Client: The target is a bacterial histidine triad nucleotide-binding protein: MSKQECKYDENCLFCKIVKGAEPCKKVLETKDFLVIHNKYPKAPIHLLVLDKSHNEKKETISGEISGYWDKMIKAAFEAIVALGLDKTGYKIENNGAGYNHFEHEHLHVFGGITESKVKN

The starting binder is: GLSPAQRFERIKRRRGFRPYRTLDELEAQFLAAKAAGRLSAAEVEMMGEHIMWLEHQDRLRNR

The two are predicted to dock like this:
């Protein structure tokens, strides 16, 4: 496993949020990931798990960053447990290859969904 | 397949969004449609992330 330096793009919204240059509603933070509330939620709880470094989705899918998904999923589950979603329901979603608007790697976490909304 | 921007435009047309001059007007229409239940969950996710991107691009231009 090679050493990974933190990458930053001054024009990337998620980089600015991680650095504190743009406001956010923080849920928790791990060494490598920041978890925030989505500004425009589609569910009563809609979180974004942001990579603290500007790794793009085409880089993360390559398999070149050792242990990447283990650490990212762990951050997602830490937030899920912190908000009790492990008892009330959750989904994790990764959007790529044209389903995403930001190339800076991030996951979506949904929860707090009523029965009718979840079934759609 | 369609790009995120193309999907965004298609949703606006399908859901009858009115022409707007500012992103504030776009956001207001989006939030009203969301609150009224006129957008599916998938449409809310797609539109919300794209609007967030548009707002950020606008901030970059104004700084």
């Amino acid at each position: 496993m090679s050493k990974q330096e933190c990458k930053y793009d001054e024009n990337c919204l998620f980089c600015k949020i991680v650095k504190g240059a743009e406001p956010c509603k923080k849920v928790l933070e791990t060494k490598d990931f920041l978890v925030i509330h989505n500004k425009y939620p589609k569910a009563p709880i809609h979180l974004l798990v942001l990579d603290k470094s500007h790794n793009e989705k085409k880089e993360t899918i390559s398999g070149e960053i050792s242990g990447y998904w283990d650490k990212m999923i762990k951050a997602a589950f830490e937030a899920i447990v912190a908000l009790g979603l492990d008892k009330t329901g959750y989904k994790i979603e990764n959007n790529g290859a044209g389903y995403n608007h930001f190339e800076h790697e991030h996951l979506h976490v949904f929860g707090g969904i009523t029965e009718s909304k979840v079934k759609n | 397949g369609l790009s995120p921007a193309q999907r965004f435009e298609r949703i606006k047309r399908r859901r009858g969004f009115r022409p707007y001059r500012t992103l504030d007007e776009l956001e207001a229409q989006f939030l009203a449609a969301k609150a009224a239940g006129r957008l599916s969950a998938a449409e809310v996710e797609m539109m919300g992330e794209h609007i967030m991107w548009l707002e950020h691009q606008d901030r970059l231009r104004n700084r």

Consultant: All structures and outcomes here are computed predictions, not laboratory measurements.

Client: The first round mutates the binder's phenylalanine 30 to tyrosine and methionine 46 to arginine. Is binding up, down or flat?

Consultant: Down, by prediction, so the start remains the running best. Phe30, on the second helix, rests against target Tyr40, and Met46, on the third, against target His101. The mutant has no reliable placement, and neither mutation can be blamed alone.

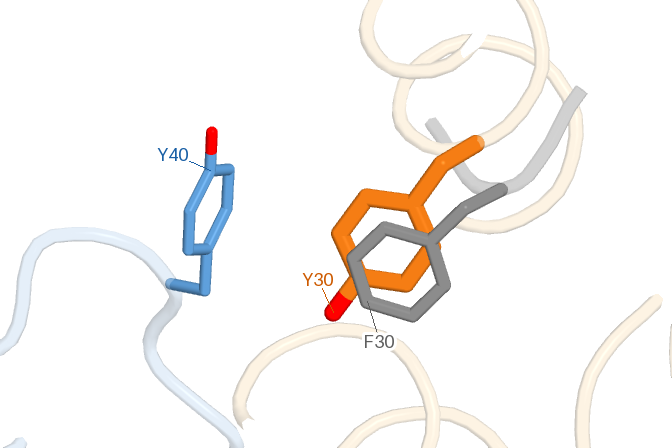
Phenylalanine 30 to tyrosine near target Tyr40, with the old side chain gray, the new orange and target residues blue. Each close-up shows one of several predicted models, with close polar atoms joined by dashes; the description keeps to bonds found in a majority of the models.

Client: Is leucine 31 to histidine, with glutamate 49 to lysine, an upgrade?

Consultant: No, a large predicted downgrade. Binder Leu31 touches target Tyr40, while binder Glu49 lies against target His101 and hydrogen-bonds to His108. With both replaced, the binding arrangement becomes uncertain.

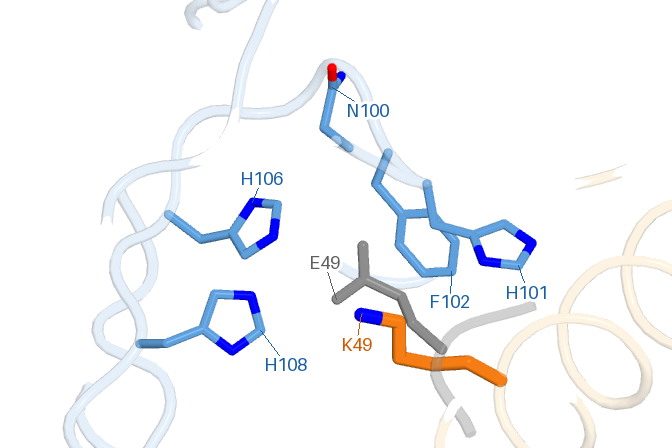
Glutamate 49 to lysine near target His101, Phe102 and His108.

Client: Take proline 4 to glutamate with glutamate 45 to valine. Stronger, weaker or no change?

Consultant: Weaker, as modelled. Pro4, on the binder's first helix, touches target His101. Binder Glu45 forms a salt bridge with target Lys42 and a hydrogen bond to Asn95. Valine can make neither, but without a trustworthy pose the cause stays open.

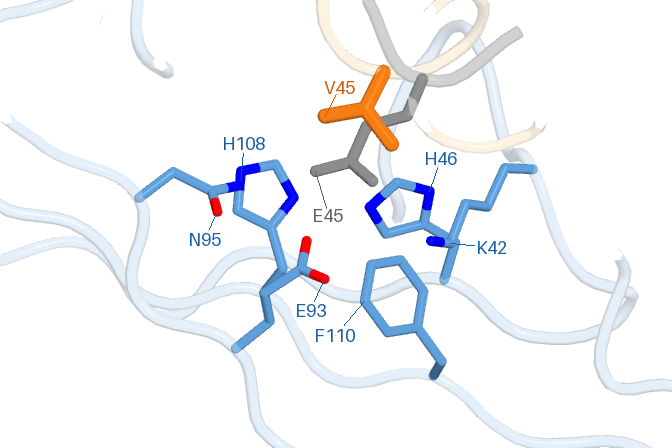
Glutamate 45 to valine near target Lys42, Glu93 and Asn95.

Client: What do glutamate 27 to arginine and glutamate 55 to lysine do to affinity?

Consultant: Predicted affinity decreases. Both glutamates hydrogen-bond to target Tyr40, and Glu55 also pairs with target Lys39. Those bonds disappear: Arg27 still touches Tyr40 but brings positive charge near Lys39, and Lys55 finds no lasting partner. This patch probably dislikes added positive charge.

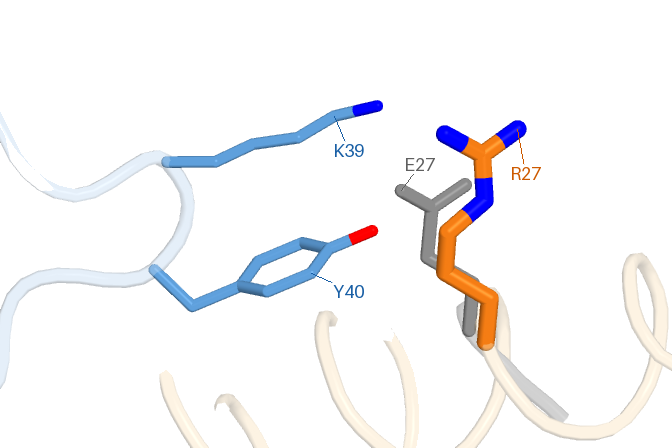
Glutamate 27 to arginine beside target Lys39 and Tyr40.

Client: Could glutamate 45 to aspartate, with glutamate 49 to glycine, weaken the interaction?

Consultant: Unlikely; it is predicted to stay similar, and the running best stands. Asp45 keeps the salt bridge to target Lys42 but loses the bond to Asn95, and Gly49 only grazes target His101 and Phe102. New hydrogen bonds, from binder His50 to target His101 and binder Arg63 to target Asn11, may compensate.

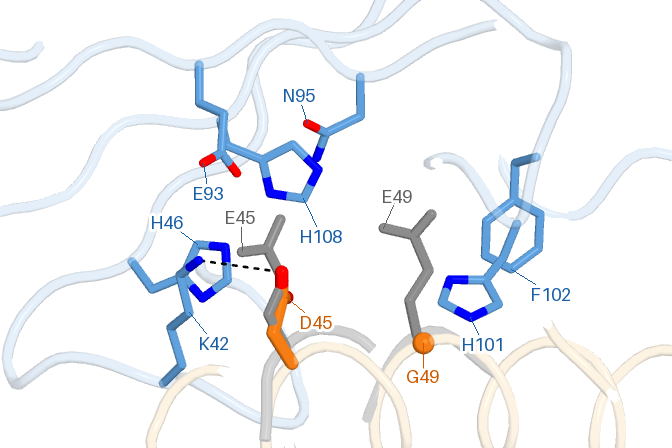
Glutamate 45 to aspartate and glutamate 49 to glycine near target Lys42, Asn95 and His101.

Client: And glutamate 49 to lysine alone: up, down or flat?

Consultant: Sharply down in the prediction, with no dependable pose, so this mutation could by itself explain the second round. Since glycine is tolerated alongside Asp45, I suspect a long, positive side chain near the target's histidines matters more than the missing glutamate.

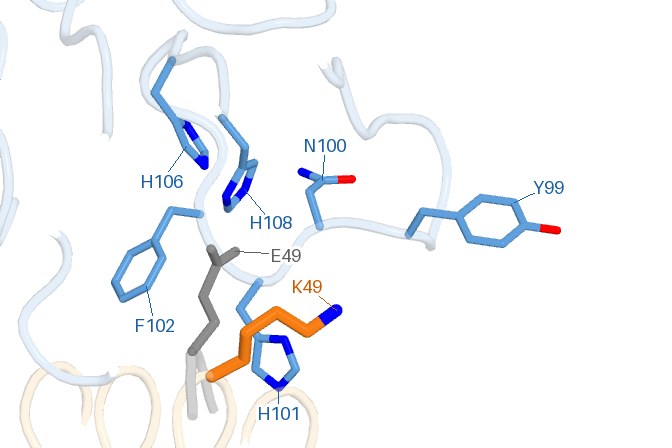
Glutamate 49 to lysine near target His101, His106 and His108.

Client: Is tryptophan 53 to glutamate an upgrade?

Consultant: Yes, a predicted upgrade, and the new running best. Either side chain, on the third helix, lies against target Phe102. Elsewhere, binder Lys34 gains a hydrogen bond to the backbone of target Pro41, and binder Glu45 settles against target His108. Shedding the bulky ring may let the binder seat better.

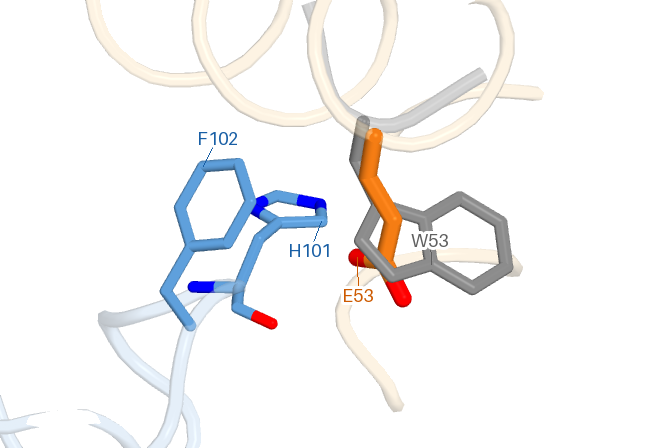
Tryptophan 53 to glutamate beside target His101 and Phe102.

Client: Where does glutamate 55 to glutamine fall: stronger, weaker or no change?

Consultant: No predicted change, so Glu55 stays. Glutamine replaces the salt bridge to target Lys39 with a hydrogen bond and still bonds to Tyr40. Hydrogen bonding seems sufficient here, even without the charge.

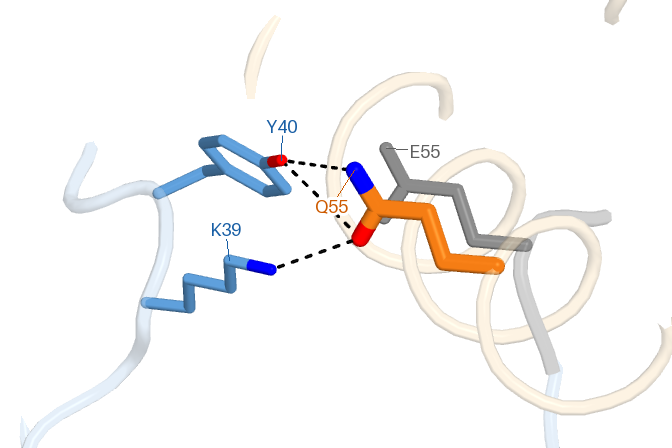
Glutamate 55 to glutamine beside target Lys39 and Tyr40.

Client: How does glutamate 53 to isoleucine affect affinity?

Consultant: Computed affinity decreases. Isoleucine keeps the contact with target Phe102 and also touches His101, so the contacts don't explain the drop. With tryptophan also trailing glutamate, this position may prefer a flexible, polar side chain.

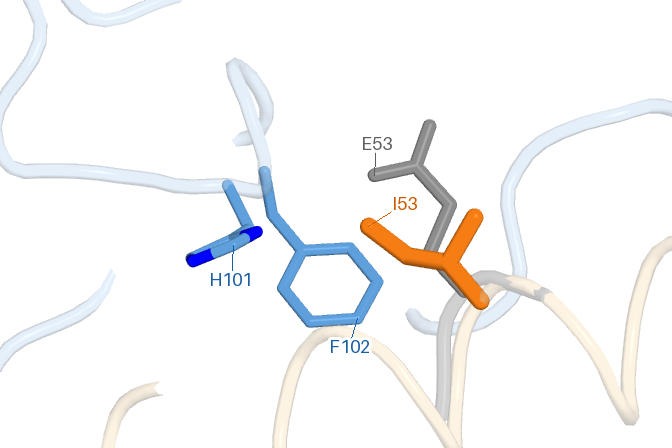
Glutamate 53 to isoleucine beside target His101 and Phe102.

Client: Could glutamate 45 to asparagine weaken the interaction?

Consultant: Yes, it is predicted to weaken it greatly. The short, neutral Asn45 merely brushes target Lys42, Asn95 and His108, giving up glutamate's salt bridge and hydrogen bond. Binder Glu49 also loses its bond to His108, and binder His56 its contact with target Cys12, suggesting the disturbance spreads along the helix.

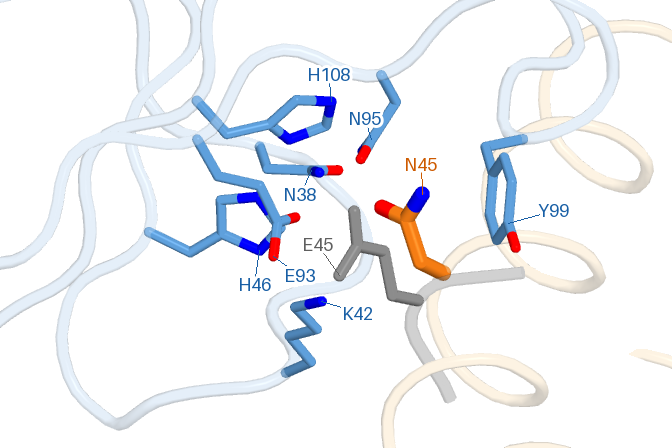
Glutamate 45 to asparagine near target Lys42, Asn95 and His108.

Client: Up, down or flat for glutamate 45 to leucine?

Consultant: Flat, as modelled, so it isn't kept. Leucine loses the polar bonds but still lies against target Lys42, and it removes a negative charge close to target Glu93. Those effects may cancel. Staying in contact with Lys42 appears more important than the salt bridge itself.

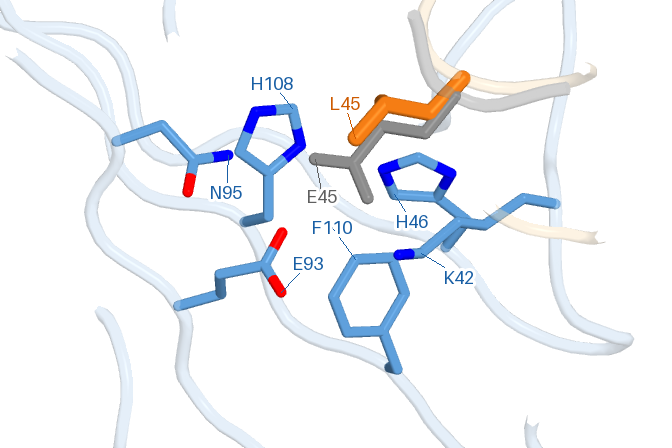
Glutamate 45 to leucine near target Lys42, Glu93 and Asn95.

Client: Would histidine 56 to phenylalanine be an upgrade?

Consultant: Yes, a predicted upgrade, which joins Glu53 in the running best. Late in the third helix, His56 touches target Asn11, Cys12 and Leu13 and hydrogen-bonds to Leu13's backbone. Phenylalanine gives up that bond, keeps the packing and extends it to target Lys16 and Glu22. Broader nonpolar coverage probably outweighs the lost bond.

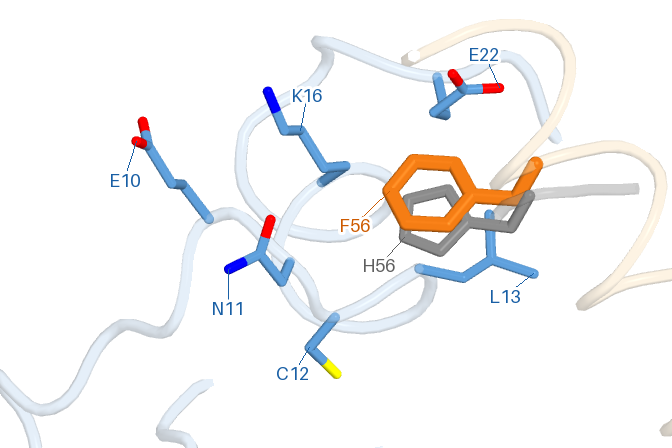
Histidine 56 to phenylalanine among target Asn11, Cys12, Leu13, Lys16 and Glu22.

Client: Sort lysine 34 to leucine: stronger binder, weaker binder or no change?

Consultant: A much weaker binder, by prediction. Lys34 reaches from the second helix to hydrogen-bond with the backbone of target Pro41, whereas leucine's side chain has no donor and scarcely reaches it. Binder Ala41 gains contact with target Lys42, but binder Glu45 slips off target His108. The lost bond may help position the binder.

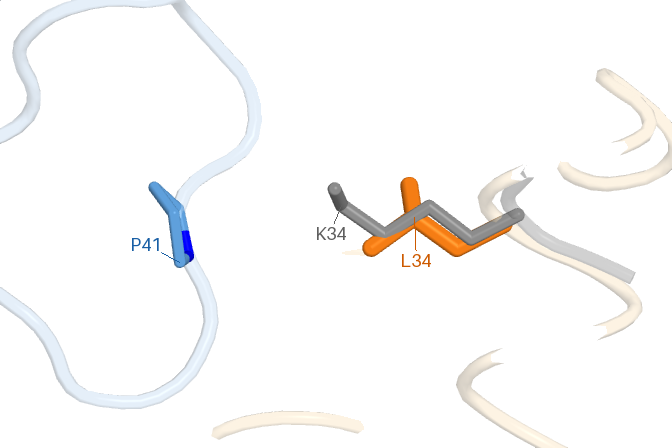
Lysine 34 to leucine beside target Pro41.

Client: What is the effect on affinity of arginine 59 to phenylalanine?

Consultant: Predicted affinity falls steeply. Arg59, near the binder's end, forms a salt bridge with target Glu22, which phenylalanine can only lean against. Binder Glu49 also loses a bond to the backbone of target His101. The charge pair seems valuable despite arginine's closeness to the positive target Lys39.

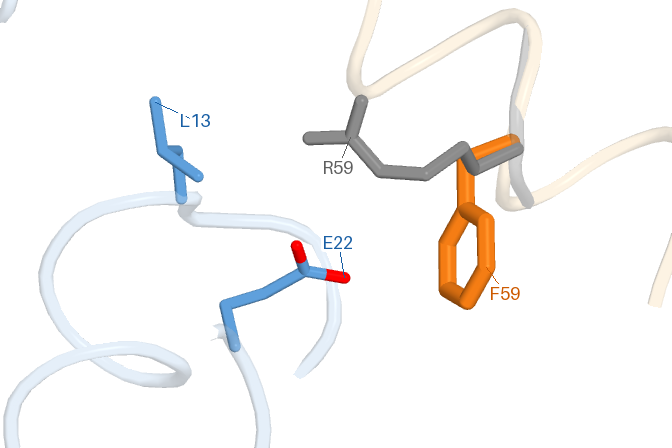
Arginine 59 to phenylalanine near target Leu13 and Glu22.

Client: Could glutamate 27 to phenylalanine weaken the interaction?

Consultant: Yes, the prediction is a severe weakening. Glu27 both touches and hydrogen-bonds to target Tyr40, while the phenylalanine ring hardly meets it. Arginine also loses that bond in its paired round, so a hydrogen-bond acceptor probably suits this spot.

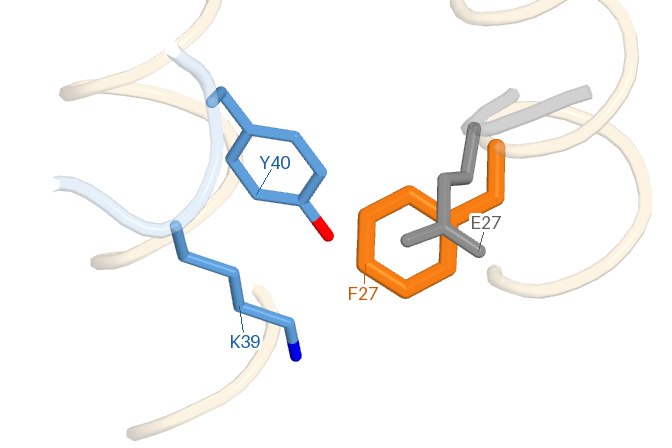
Glutamate 27 to phenylalanine near target Lys39 and Tyr40.

Client: Lysine 34 to arginine with histidine 50 to tyrosine: up, down or flat?

Consultant: Predicted flat, and neither is carried forward. Arg34 preserves the bond to the backbone of target Pro41, consistent with a need for a long donor. Tyr50 still lies against target His101, though without histidine's hydrogen bond.

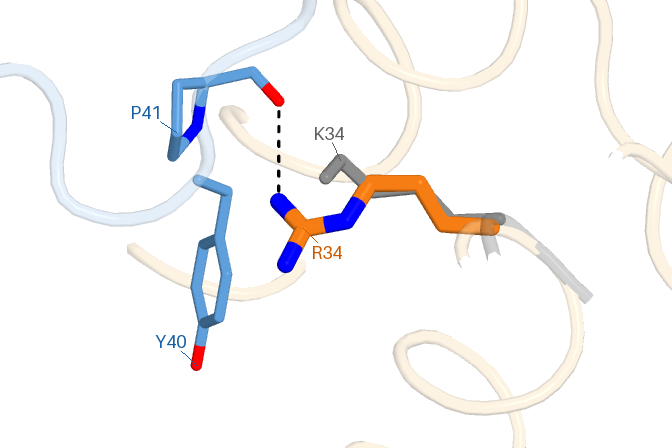
Lysine 34 to arginine near target Tyr40 and Pro41.

Client: Is glutamate 53 to lysine an upgrade?

Consultant: No, more of a predicted sidegrade, so Glu53 stays. In this design either residue rests against target His101 and Phe102. Opposite charges fare alike while tryptophan and isoleucine fare worse, which points to flexibility and polarity rather than a particular charge.

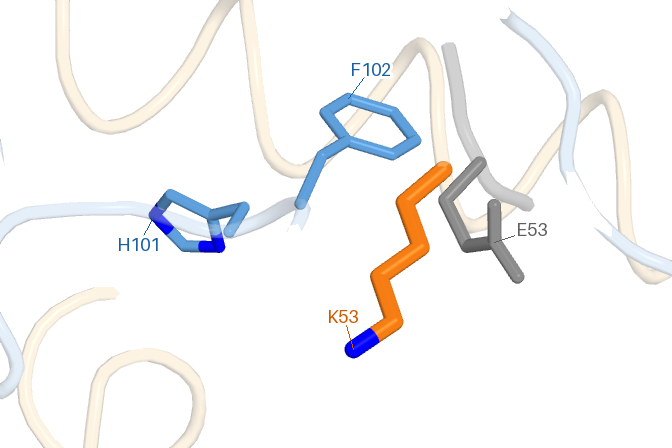
Glutamate 53 to lysine beside target His101 and Phe102.

Client: Is alanine 41 to serine with glutamate 45 to glutamine stronger, weaker or unchanged?

Consultant: Stronger, as computed, and both enter the running best. Binder residue 41 only skims target Lys42 either way. Gln45 trades the salt bridge and the bond to target Asn95 for hydrogen bonds to Lys42 and Glu93, while keeping one to His108. Binder Glu49 loses bonds to target His101 and His106. Turning repulsion from Glu93 into a bond, with more reach than asparagine, plausibly helps, but neither mutation is tested alone.

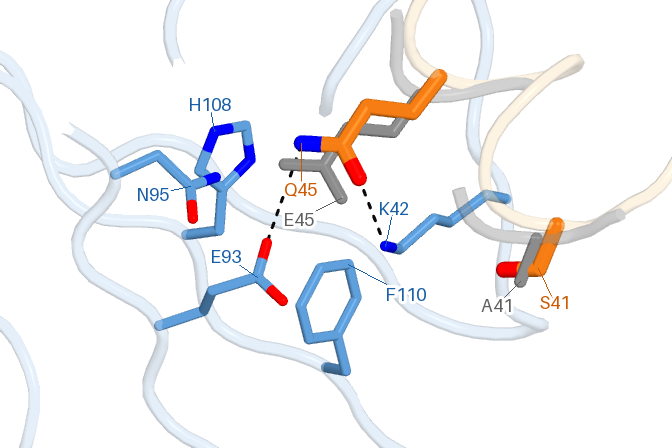
Alanine 41 to serine and glutamate 45 to glutamine near target Lys42, Glu93 and His108.

Client: How does glutamate 49 to aspartate affect affinity?

Consultant: There is no discernible predicted effect, so Glu49 stays. Both acids lie against target His101 and Phe102, so the extra length seems unnecessary.

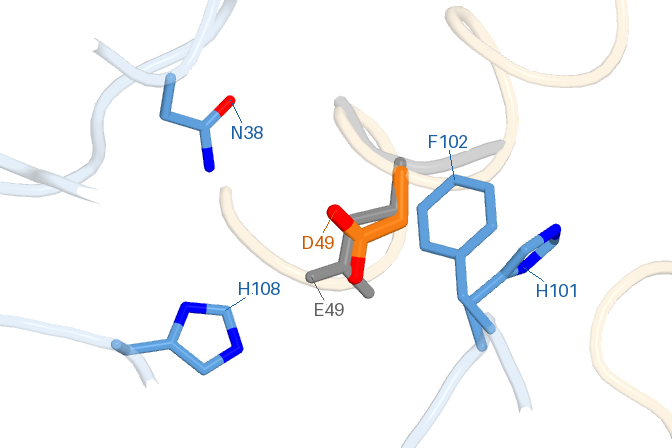
Glutamate 49 to aspartate near target His101 and Phe102.

Client: Which design is best overall?

Consultant: The one carrying Ser41, Gln45, Glu53 and Phe56. It is predicted to bind far better than the start, with a confidently modelled interface: GLSPAQRFERIKRRRGFRPYRTLDELEAQFLAAKAAGRLSSAEVQMMGEHIMELEFQDRLRNR

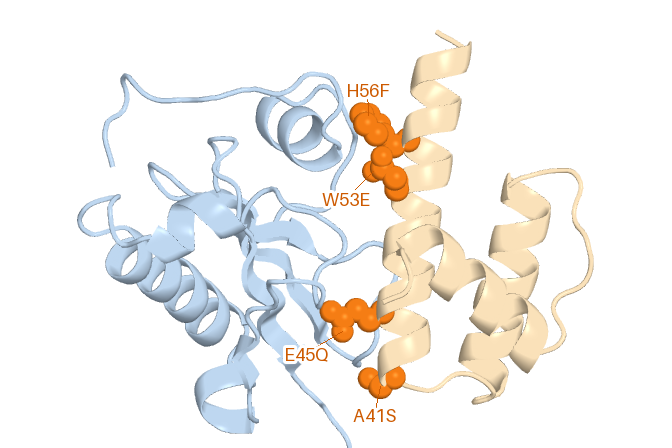
The final complex, with the target pale blue, the binder pale orange and side chains that differ from the start as orange spheres.

Client: What does this target want from a binder?

Consultant: The predictions favor surrounding target Tyr40 with nonpolar binder residues, here Phe30, Leu31, Ile51 and Met52, plus hydrogen-bonding partners: glutamate at 27 and glutamate or glutamine at 55. They favor a long donor at binder position 34 for the backbone of target Pro41, and a side chain at 45 that reaches target Lys42, with glutamine, alongside Ser41, also bonding to Glu93 and His108.

Further along the binder, they favor an acid at 49 and a flexible polar residue at 53 against target His101 and Phe102, phenylalanine at 56 over the patch around target Leu13, and arginine at 59 for target Glu22. They disfavor lysine at 49, asparagine at 45, tryptophan or isoleucine at 53, positive charges at 27 and 55 together, and nonpolar replacements for the polar contacts at 27, 34 and 59.